The target was the bacterial large ribosomal subunit protein uL24: MAQAKQNASKQVARRQASRGLKKGDPVMVIAGGHKVKRPNKGKVGKIMSFVGKERDRVIVEGINMITKHQRATAPGKPAGKLQKEGSIHISNVMYYVEKIKSPVRLRHQFLEDGKKVRGYIHPENGEFVQLES

The starting design was a 72-residue minibinder: GAEEAYLRFRIEFRMRFARRMMRRKPGGAEFEALYRAGDYRGAIRVANRYYTEDDFDQWDREFEVAEAAFRR

Structure prediction before any mutation:
Amino acid sequence: MAQAKQNASKQVARRQASRGLKKGDPVMVIAGGHKVKRPNKGKVGKIMSFVGKERDRVIVEGINMITKHQRATAPGKPAGKLQKEGSIHISNVMYYVEKIKSPVRLRHQFLEDGKKVRGYIHPENGEFVQLES
Amino acid sequence: GAEEAYLRFRIEFRMRFARRMMRRKPGGAEFEALYRAGDYRGAIRVANRYYTEDDFDQWDREFEVAEAAFRR
């Protein structure tokens, strides 16, 4: 009982922190970053993973590139500099809808069969548009 | 079959959830009137207009427990 309740609460907290976003979702950076050093605002990419203590940061493909020093840890693996995606706080990204070329705030609804789905409010007509996943 | 029973369970649970959540919302009277008239599609449409993301978080917590109990 206590363990199952704790696991369910932890899973829900991760969903709340993710703001409805999922691995693989296309997102746009809407804020954050250094204007000169890391000008990420406006860039679009797919979420690769959720990271951080509260899993409130994301790794987005091709965005926030940083150089990280790799140590020589095994034969055949040379030490050197790597380019990899740094994390971005989830408050700085939004789901990106290619069809309308716009970031959107994710919403949820219940379908008639009781299934919970996610989508967005279409900016031109105010209607809920369901995402496929 | 078992699939049909699960769908009925989910639909009924969602309606009970909606009735409880809508009692404290601005659209609650509209929701309840539609529900009592048997217009369940309309009632759910009203509820969808007023649900907050906190309500969907509450749903996740409650439905997960109820679903597990249903399958036992």
């Amino acid at each position: 009982m206590a363990q199952a309740k704790q696991n369910a609460s932890k899973q829900v907290a991760r969903r709340q922190a993710s703001r409805g976003l999922k691995k693989g979702d296309p997102v746009m950076v809407i804020a954050g970053g250094h204007k000169v050093k890391r000008p990420n605002k406006g860039k679009v990419g797919k979420i690769m993973s959720f990271v951080g203590k509260e899993r409130d940061r994301v790794i987005v493909e091709g965005i926030n590139m940083i150089t990280k020093h790799q140590r020589a840890t095994a034969p055949g693996k040379p030490a050197g500099k790597l380019q990899k995606e740094g994390s971005i706080h989830i408050s700085n990204v939004m789901y990106y809808v290619e069809k309308i070329k716009s970031p959107v705030r994710l919403r949820h609804q219940f379908l008639e069969d009781g299934k919970k789905v996610r989508g967005y409010i279409h900016p031109e007509n105010g209607e809920f548009v369901q995402l496929e996943s | 079959g078992a699939e049909e029973a699960y769908l009925r369970f989910r639909i009924e649970f969602r309606m009970r959830f909606a009735r409880r959540m809508m009692r404290r919302k601005p659209g609650g009277a509209e929701f309840e009137a539609l529900y009592r008239a048997g217009d369940y599609r309309g009632a759910i449409r009203v509820a969808n207009r007023y649900y907050t993301e906190d309500d969907f978080d509450q749903w996740d917590r409650e439905f997960e427990v109820a679903e597990a109990a249903f399958r036992r």

The site consisted of the target's strands and connecting loop from H108 to K116, plus part of its N-terminal helix. Binder helices 1 and 3 met the stretch from target Q109 to K115, while binder helix 4 ran across the strands to target V12, R15 and Q16. All structures and binding outcomes here were computed predictions, and none was measured experimentally.

## Variant 1: R14M

The swap R14M, in binder helix 1, gave a predicted gain and became the current lead. The arginine had rested against target F110 and G114 and hydrogen-bonded to the backbone of L111 and E112. Methionine gave up those bonds but kept the packing, and binder F17 now reached target F110 too. A more hydrophobic setting for that ring was probably worth more than the polar contacts.

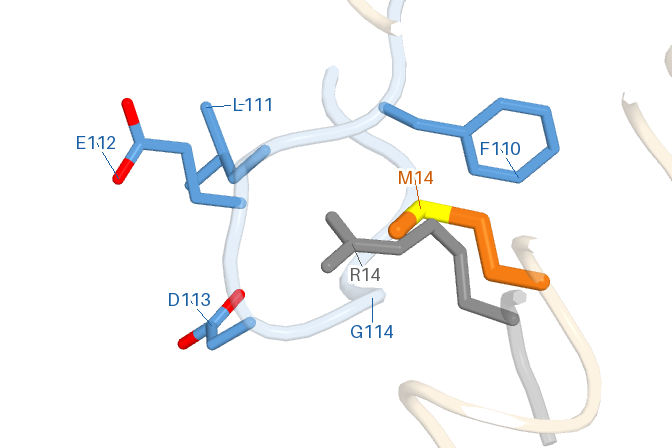
R14M, with the old side chain in gray, the new one in orange, and target F110 through G114 in blue. Dashes in these pictures mark polar contacts in a single prediction; only those that persist from model to model count as bonds in the text.

## Variant 2: F56M and E64D

Together, the helix 4 swaps F56M and E64D were predicted to impair binding. Binder F56 had lain across target H108, Q109, F110 and K116. Methionine missed Q109, and binder E53 lost its hydrogen bonds to target H108. The shorter D64 also gave up a glancing contact with target A8 and V12, so either swap could have contributed.

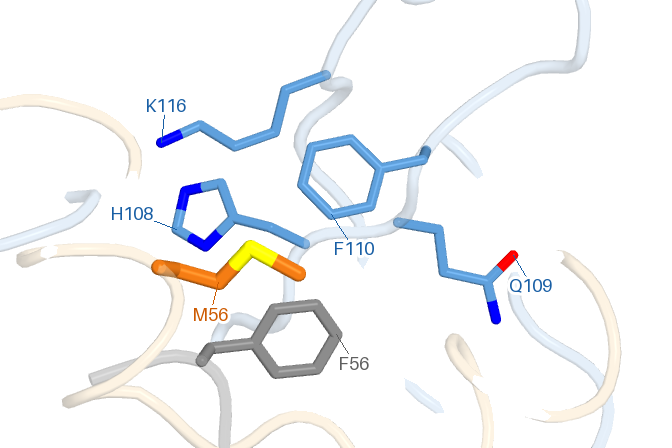
F56M beside target H108, Q109, F110 and K116.

## Variant 3: I11E and F56Y

Pairing I11E in helix 1 with F56Y produced a large predicted loss. The binder could not be placed reliably, leaving no new contacts to interpret. Binder I11 had sat against target D113, where a glutamate might suffer charge repulsion, but its effect could not be separated from the tyrosine's.

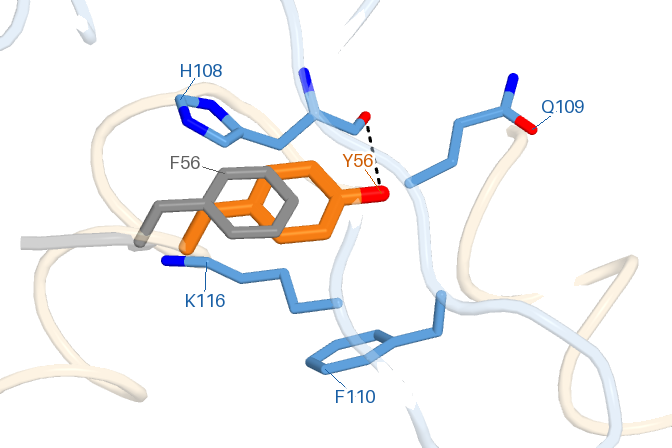
F56Y with target H108, Q109, F110 and K116.

## Variant 4: N48F

N48F, in helix 3, was computed to be strongly unfavorable. The asparagine had touched target Q109 and hydrogen-bonded to the backbone of F110, whereas the variant had no dependable bound arrangement. A phenylalanine side chain cannot make that bond, and its bulk may also have crowded the strand.

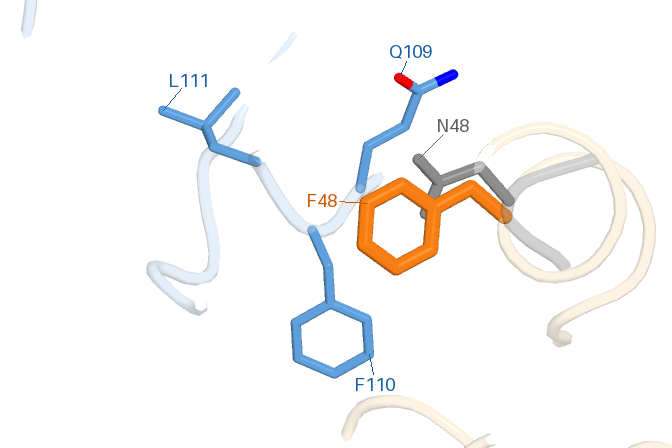
N48F near target Q109, F110 and L111, with the variant laid onto the earlier design's pose.

## Variant 5: W59Y

With W59Y in helix 4, predicted binding was essentially unchanged, and the current lead kept its tryptophan. Both side chains contacted target F110, although binder F17 lost its own contact with that residue in the variant. A smaller aromatic ring apparently served about as well here.

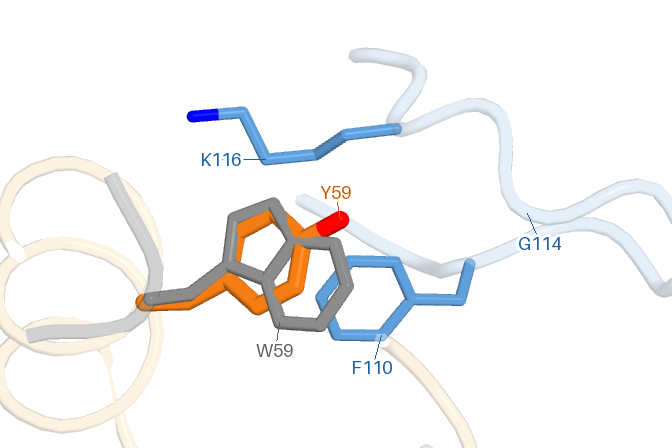
W59Y alongside target F110, G114 and K116.

## Variant 6: Y51R and E64R

The variant carrying Y51R, in the loop before helix 4, and E64R was expected to be a much weaker binder. Binder Y51 had leaned on target F110, while arginine instead hydrogen-bonded to the backbone of H108. Binder R64 found no lasting partner, the binder shifted, and its R10 lost the salt bridge to target D113. Uncovering F110 may have mattered, as may adding positive charge near an already basic surface.

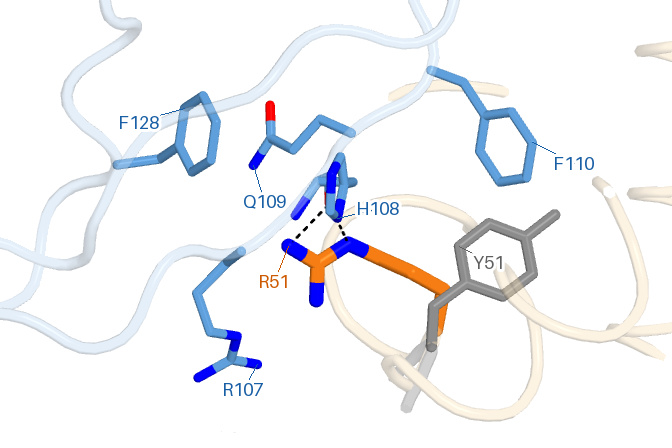
Y51R with target R107, H108, Q109, F110 and F128.

## Variant 7: M14A and R36K

M14A, combined with R36K in helix 2, led to a predicted loss. Methionine had contacted target F110 and G114, but alanine only grazed G114, and binder F17 also came away from target F110. Binder position 36 had no consistent target contact with either side chain, making the missing bulk at 14 the likelier cause.

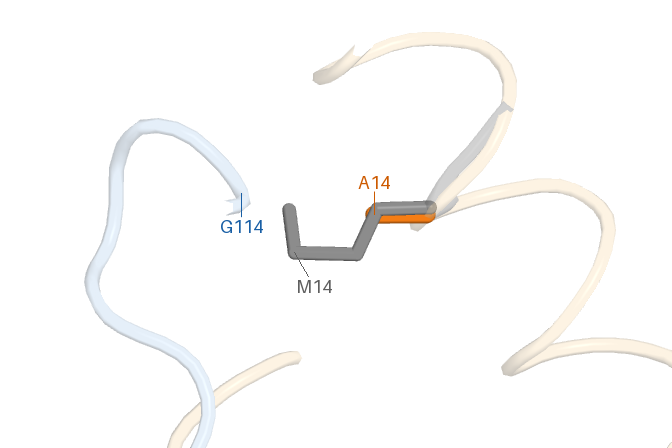
M14A and target G114, with the old binder laid onto the new pose.

## Variant 8: F56W

On its own, F56W was predicted to impair binding. Tryptophan reached the same target residues as phenylalanine, and binder N48 gained packing against target F110. However, binder E53 lost its hydrogen bonds to the backbone and side chain of target H108, suggesting that the larger ring fitted only at a neighbor's expense.

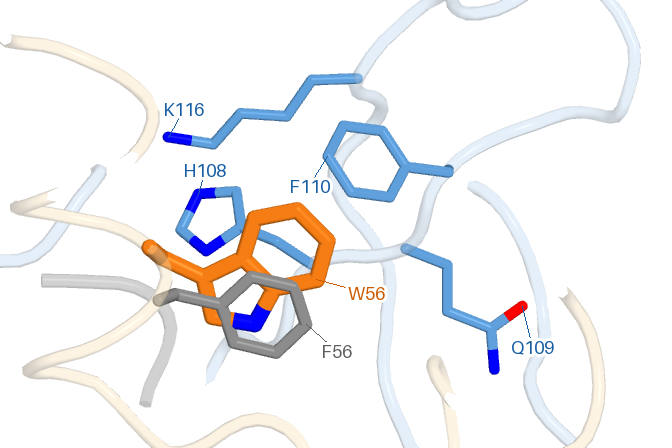
F56W against target H108, Q109, F110 and K116.

## Variant 9: F56Y and E64A

The combination of F56Y and E64A was computed to be unfavorable. Tyrosine kept the ring's contacts and added a hydrogen bond to the backbone of target H108, while alanine brushed target A8 and V12 as glutamate had. Elsewhere, binder R10 lost touch with target K115, and binder F17 with target F110. The extra bond apparently did not make up for looser packing.

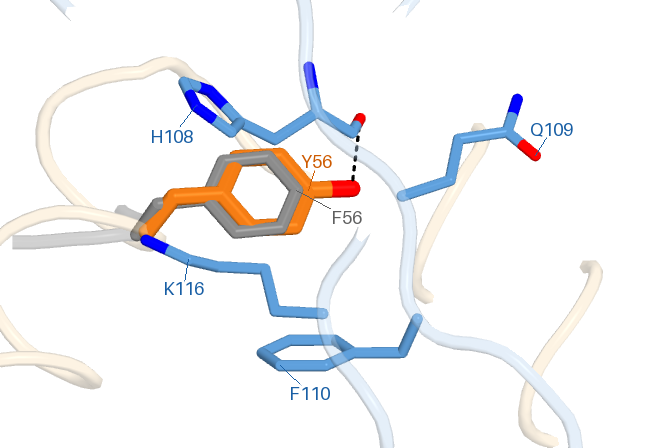
F56Y among target H108, Q109, F110 and K116.

## Variant 10: I11M and D60P

Making I11M together with D60P in helix 4 brought a large predicted loss. In the current lead, binder I11 touched target D113, and binder D60 formed salt bridges with target R15 and K116. The variant gave no trustworthy placement. Proline removes the charge and tends to break helices, so it was the more plausible cause, though it was not tested alone.

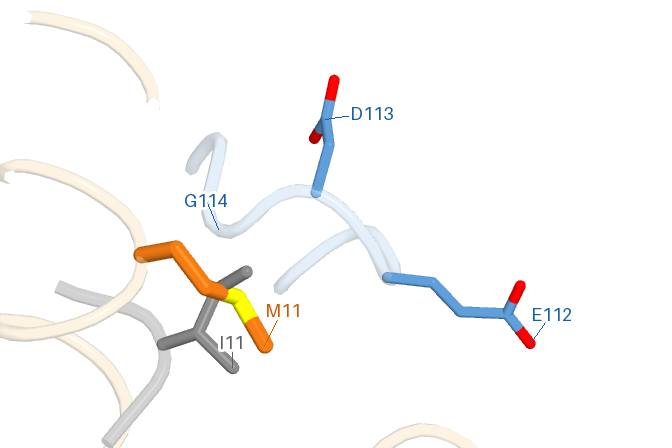
I11M near target E112, D113 and G114.

## Variant 11: R41T and R61T

R41T in helix 3 and R61T in helix 4 were computed to be roughly neutral and were not carried forward. Binder T41 stayed against target E112, with a hydrogen bond that may have compensated for the arginine's salt bridge. Binder R61 had only skimmed target V12 and Q16, and threonine still skimmed V12. The contact between binder F17 and target F110 disappeared without evident cost.

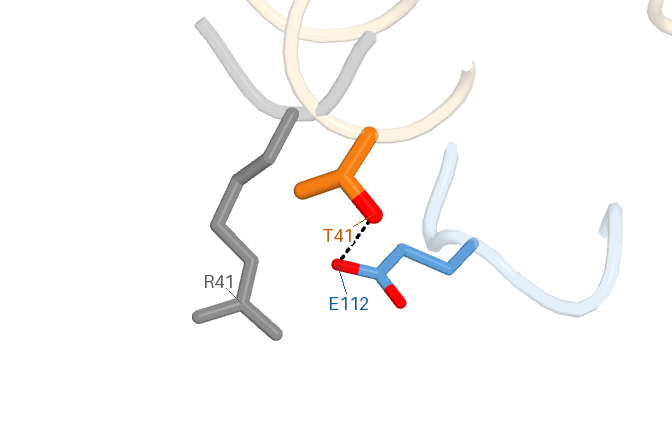
R41T next to target E112.

## Variant 12: F56L

The single swap F56L was expected to make a weaker binder. Leucine retained target H108 and F110 but no longer reached Q109 or K116. Binder E53 lost its hydrogen bonds to target H108, and binder F17 its contact with target F110. Hydrophobicity alone seemed insufficient at a position where a flat ring had spanned both strands.

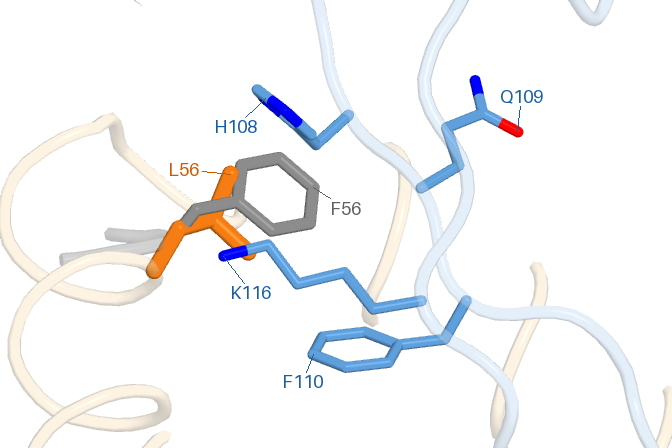
F56L beside target H108, Q109, F110 and K116.

## Variant 13: I11L and R72Q

I11L and the C-terminal swap R72Q were predicted to improve binding, and both joined R14M in the current lead. Leucine sat against target D113 as isoleucine had, while binder L7 lost its contact there. Binder Q72 reached target M1, where the arginine had lacked a stable partner. That contact or a better leucine fit might have helped, but neither swap was isolated.

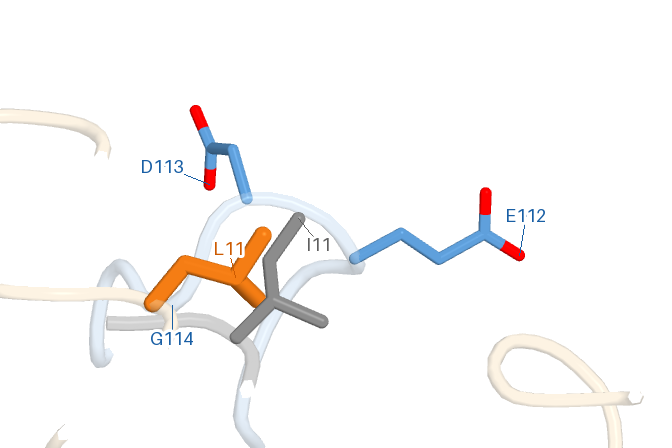
I11L with target E112, D113 and G114.

## Variant 14: Y51L and E64A

Y51L with E64A was computed to be favorable, and the current lead took on both swaps. Leucine preserved the tyrosine's contact with target F110. In the preceding lead, binder E64 had touched target V12 and formed a salt bridge with R15, whereas alanine settled against target A8. Compact nonpolar packing and alanine's preference for helices may have helped, though the contacts did not clearly explain the result.

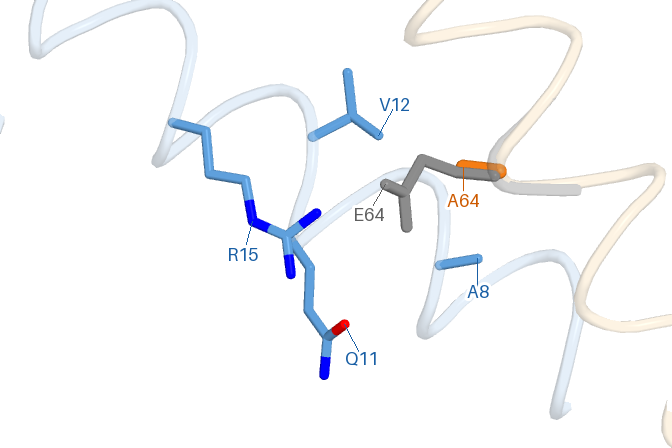
E64A facing target A8, Q11, V12 and R15.

## Variant 15: R10K and F56I

R10K in helix 1, together with F56I, was predicted to impair binding severely. Binder R10 had held target D113 through a salt bridge and a backbone hydrogen bond while lying along G114 and K115. Lysine kept the charge but made only faint contact with D113 and G114. Binder I56 missed target Q109 and K116, and binder F17 left target F110. Weakening the loop and strand contacts at once probably accounted for the size of the loss.

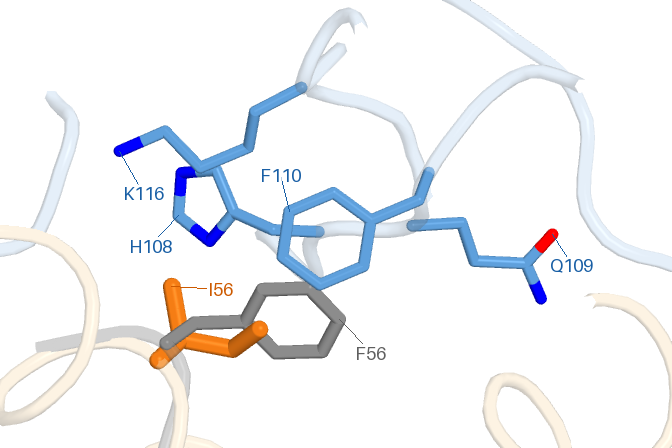
F56I alongside target H108, Q109, F110 and K116.

## Variant 16: L11R and F56D

The swaps L11R and F56D gave a predicted loss. Arginine still rested on target D113, but aspartate kept only target H108 from the ring's former partners. Binder F17 lost target F110, and binder E53 lost both its contact with target R107 and its bond to the H108 backbone. Replacing a broad hydrophobic ring with a short, charged group was the likely problem.

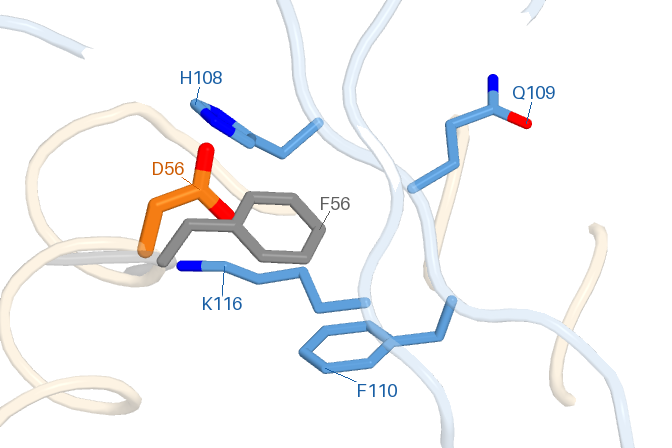
F56D with target H108, Q109, F110 and K116.

## The best design and what the target favored

Variant 14 was the best overall, carrying I11L, R14M, Y51L, E64A and R72Q for a large predicted gain over the start. Its sequence was: GAEEAYLRFRLEFMMRFARRMMRRKPGGAEFEALYRAGDYRGAIRVANRYLTEDDFDQWDREFAVAEAAFRQ

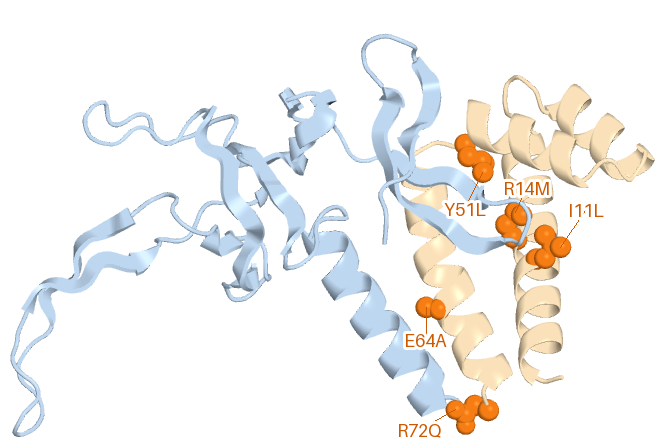
The final complex, with the target in pale blue, the binder in pale orange, and side chains that differ from the start as orange spheres.

The predictions favored a hydrophobic cluster around target F110, supplied in the confidently modelled final interface by binder M14, F17, I44, L51, F56 and W59. Position 14 did best with a long nonpolar side chain, 51 accommodated leucine, and 59 accepted tryptophan or tyrosine. At 56 they favored phenylalanine: every variant replacing it fared worse, although only tryptophan and leucine were tested alone.

Around that cluster, the favored designs kept specific polar pairs: binder R10 with target D113, binder N48 with the target F110 backbone, binder E53 with target H108, and binder D60 with target K116. Binder positions 41 and 61 tolerated threonine, while leucine at 11 and alanine at 64 provided nonpolar contacts at the edges.

The predictions argued against a bulky ring at binder position 48 and against resizing the side chain at 56. Less certainly, because the swaps came in pairs, they also disfavored lysine at 10, glutamate at 11, alanine at 14, proline at 60, and arginines at 51 and 64.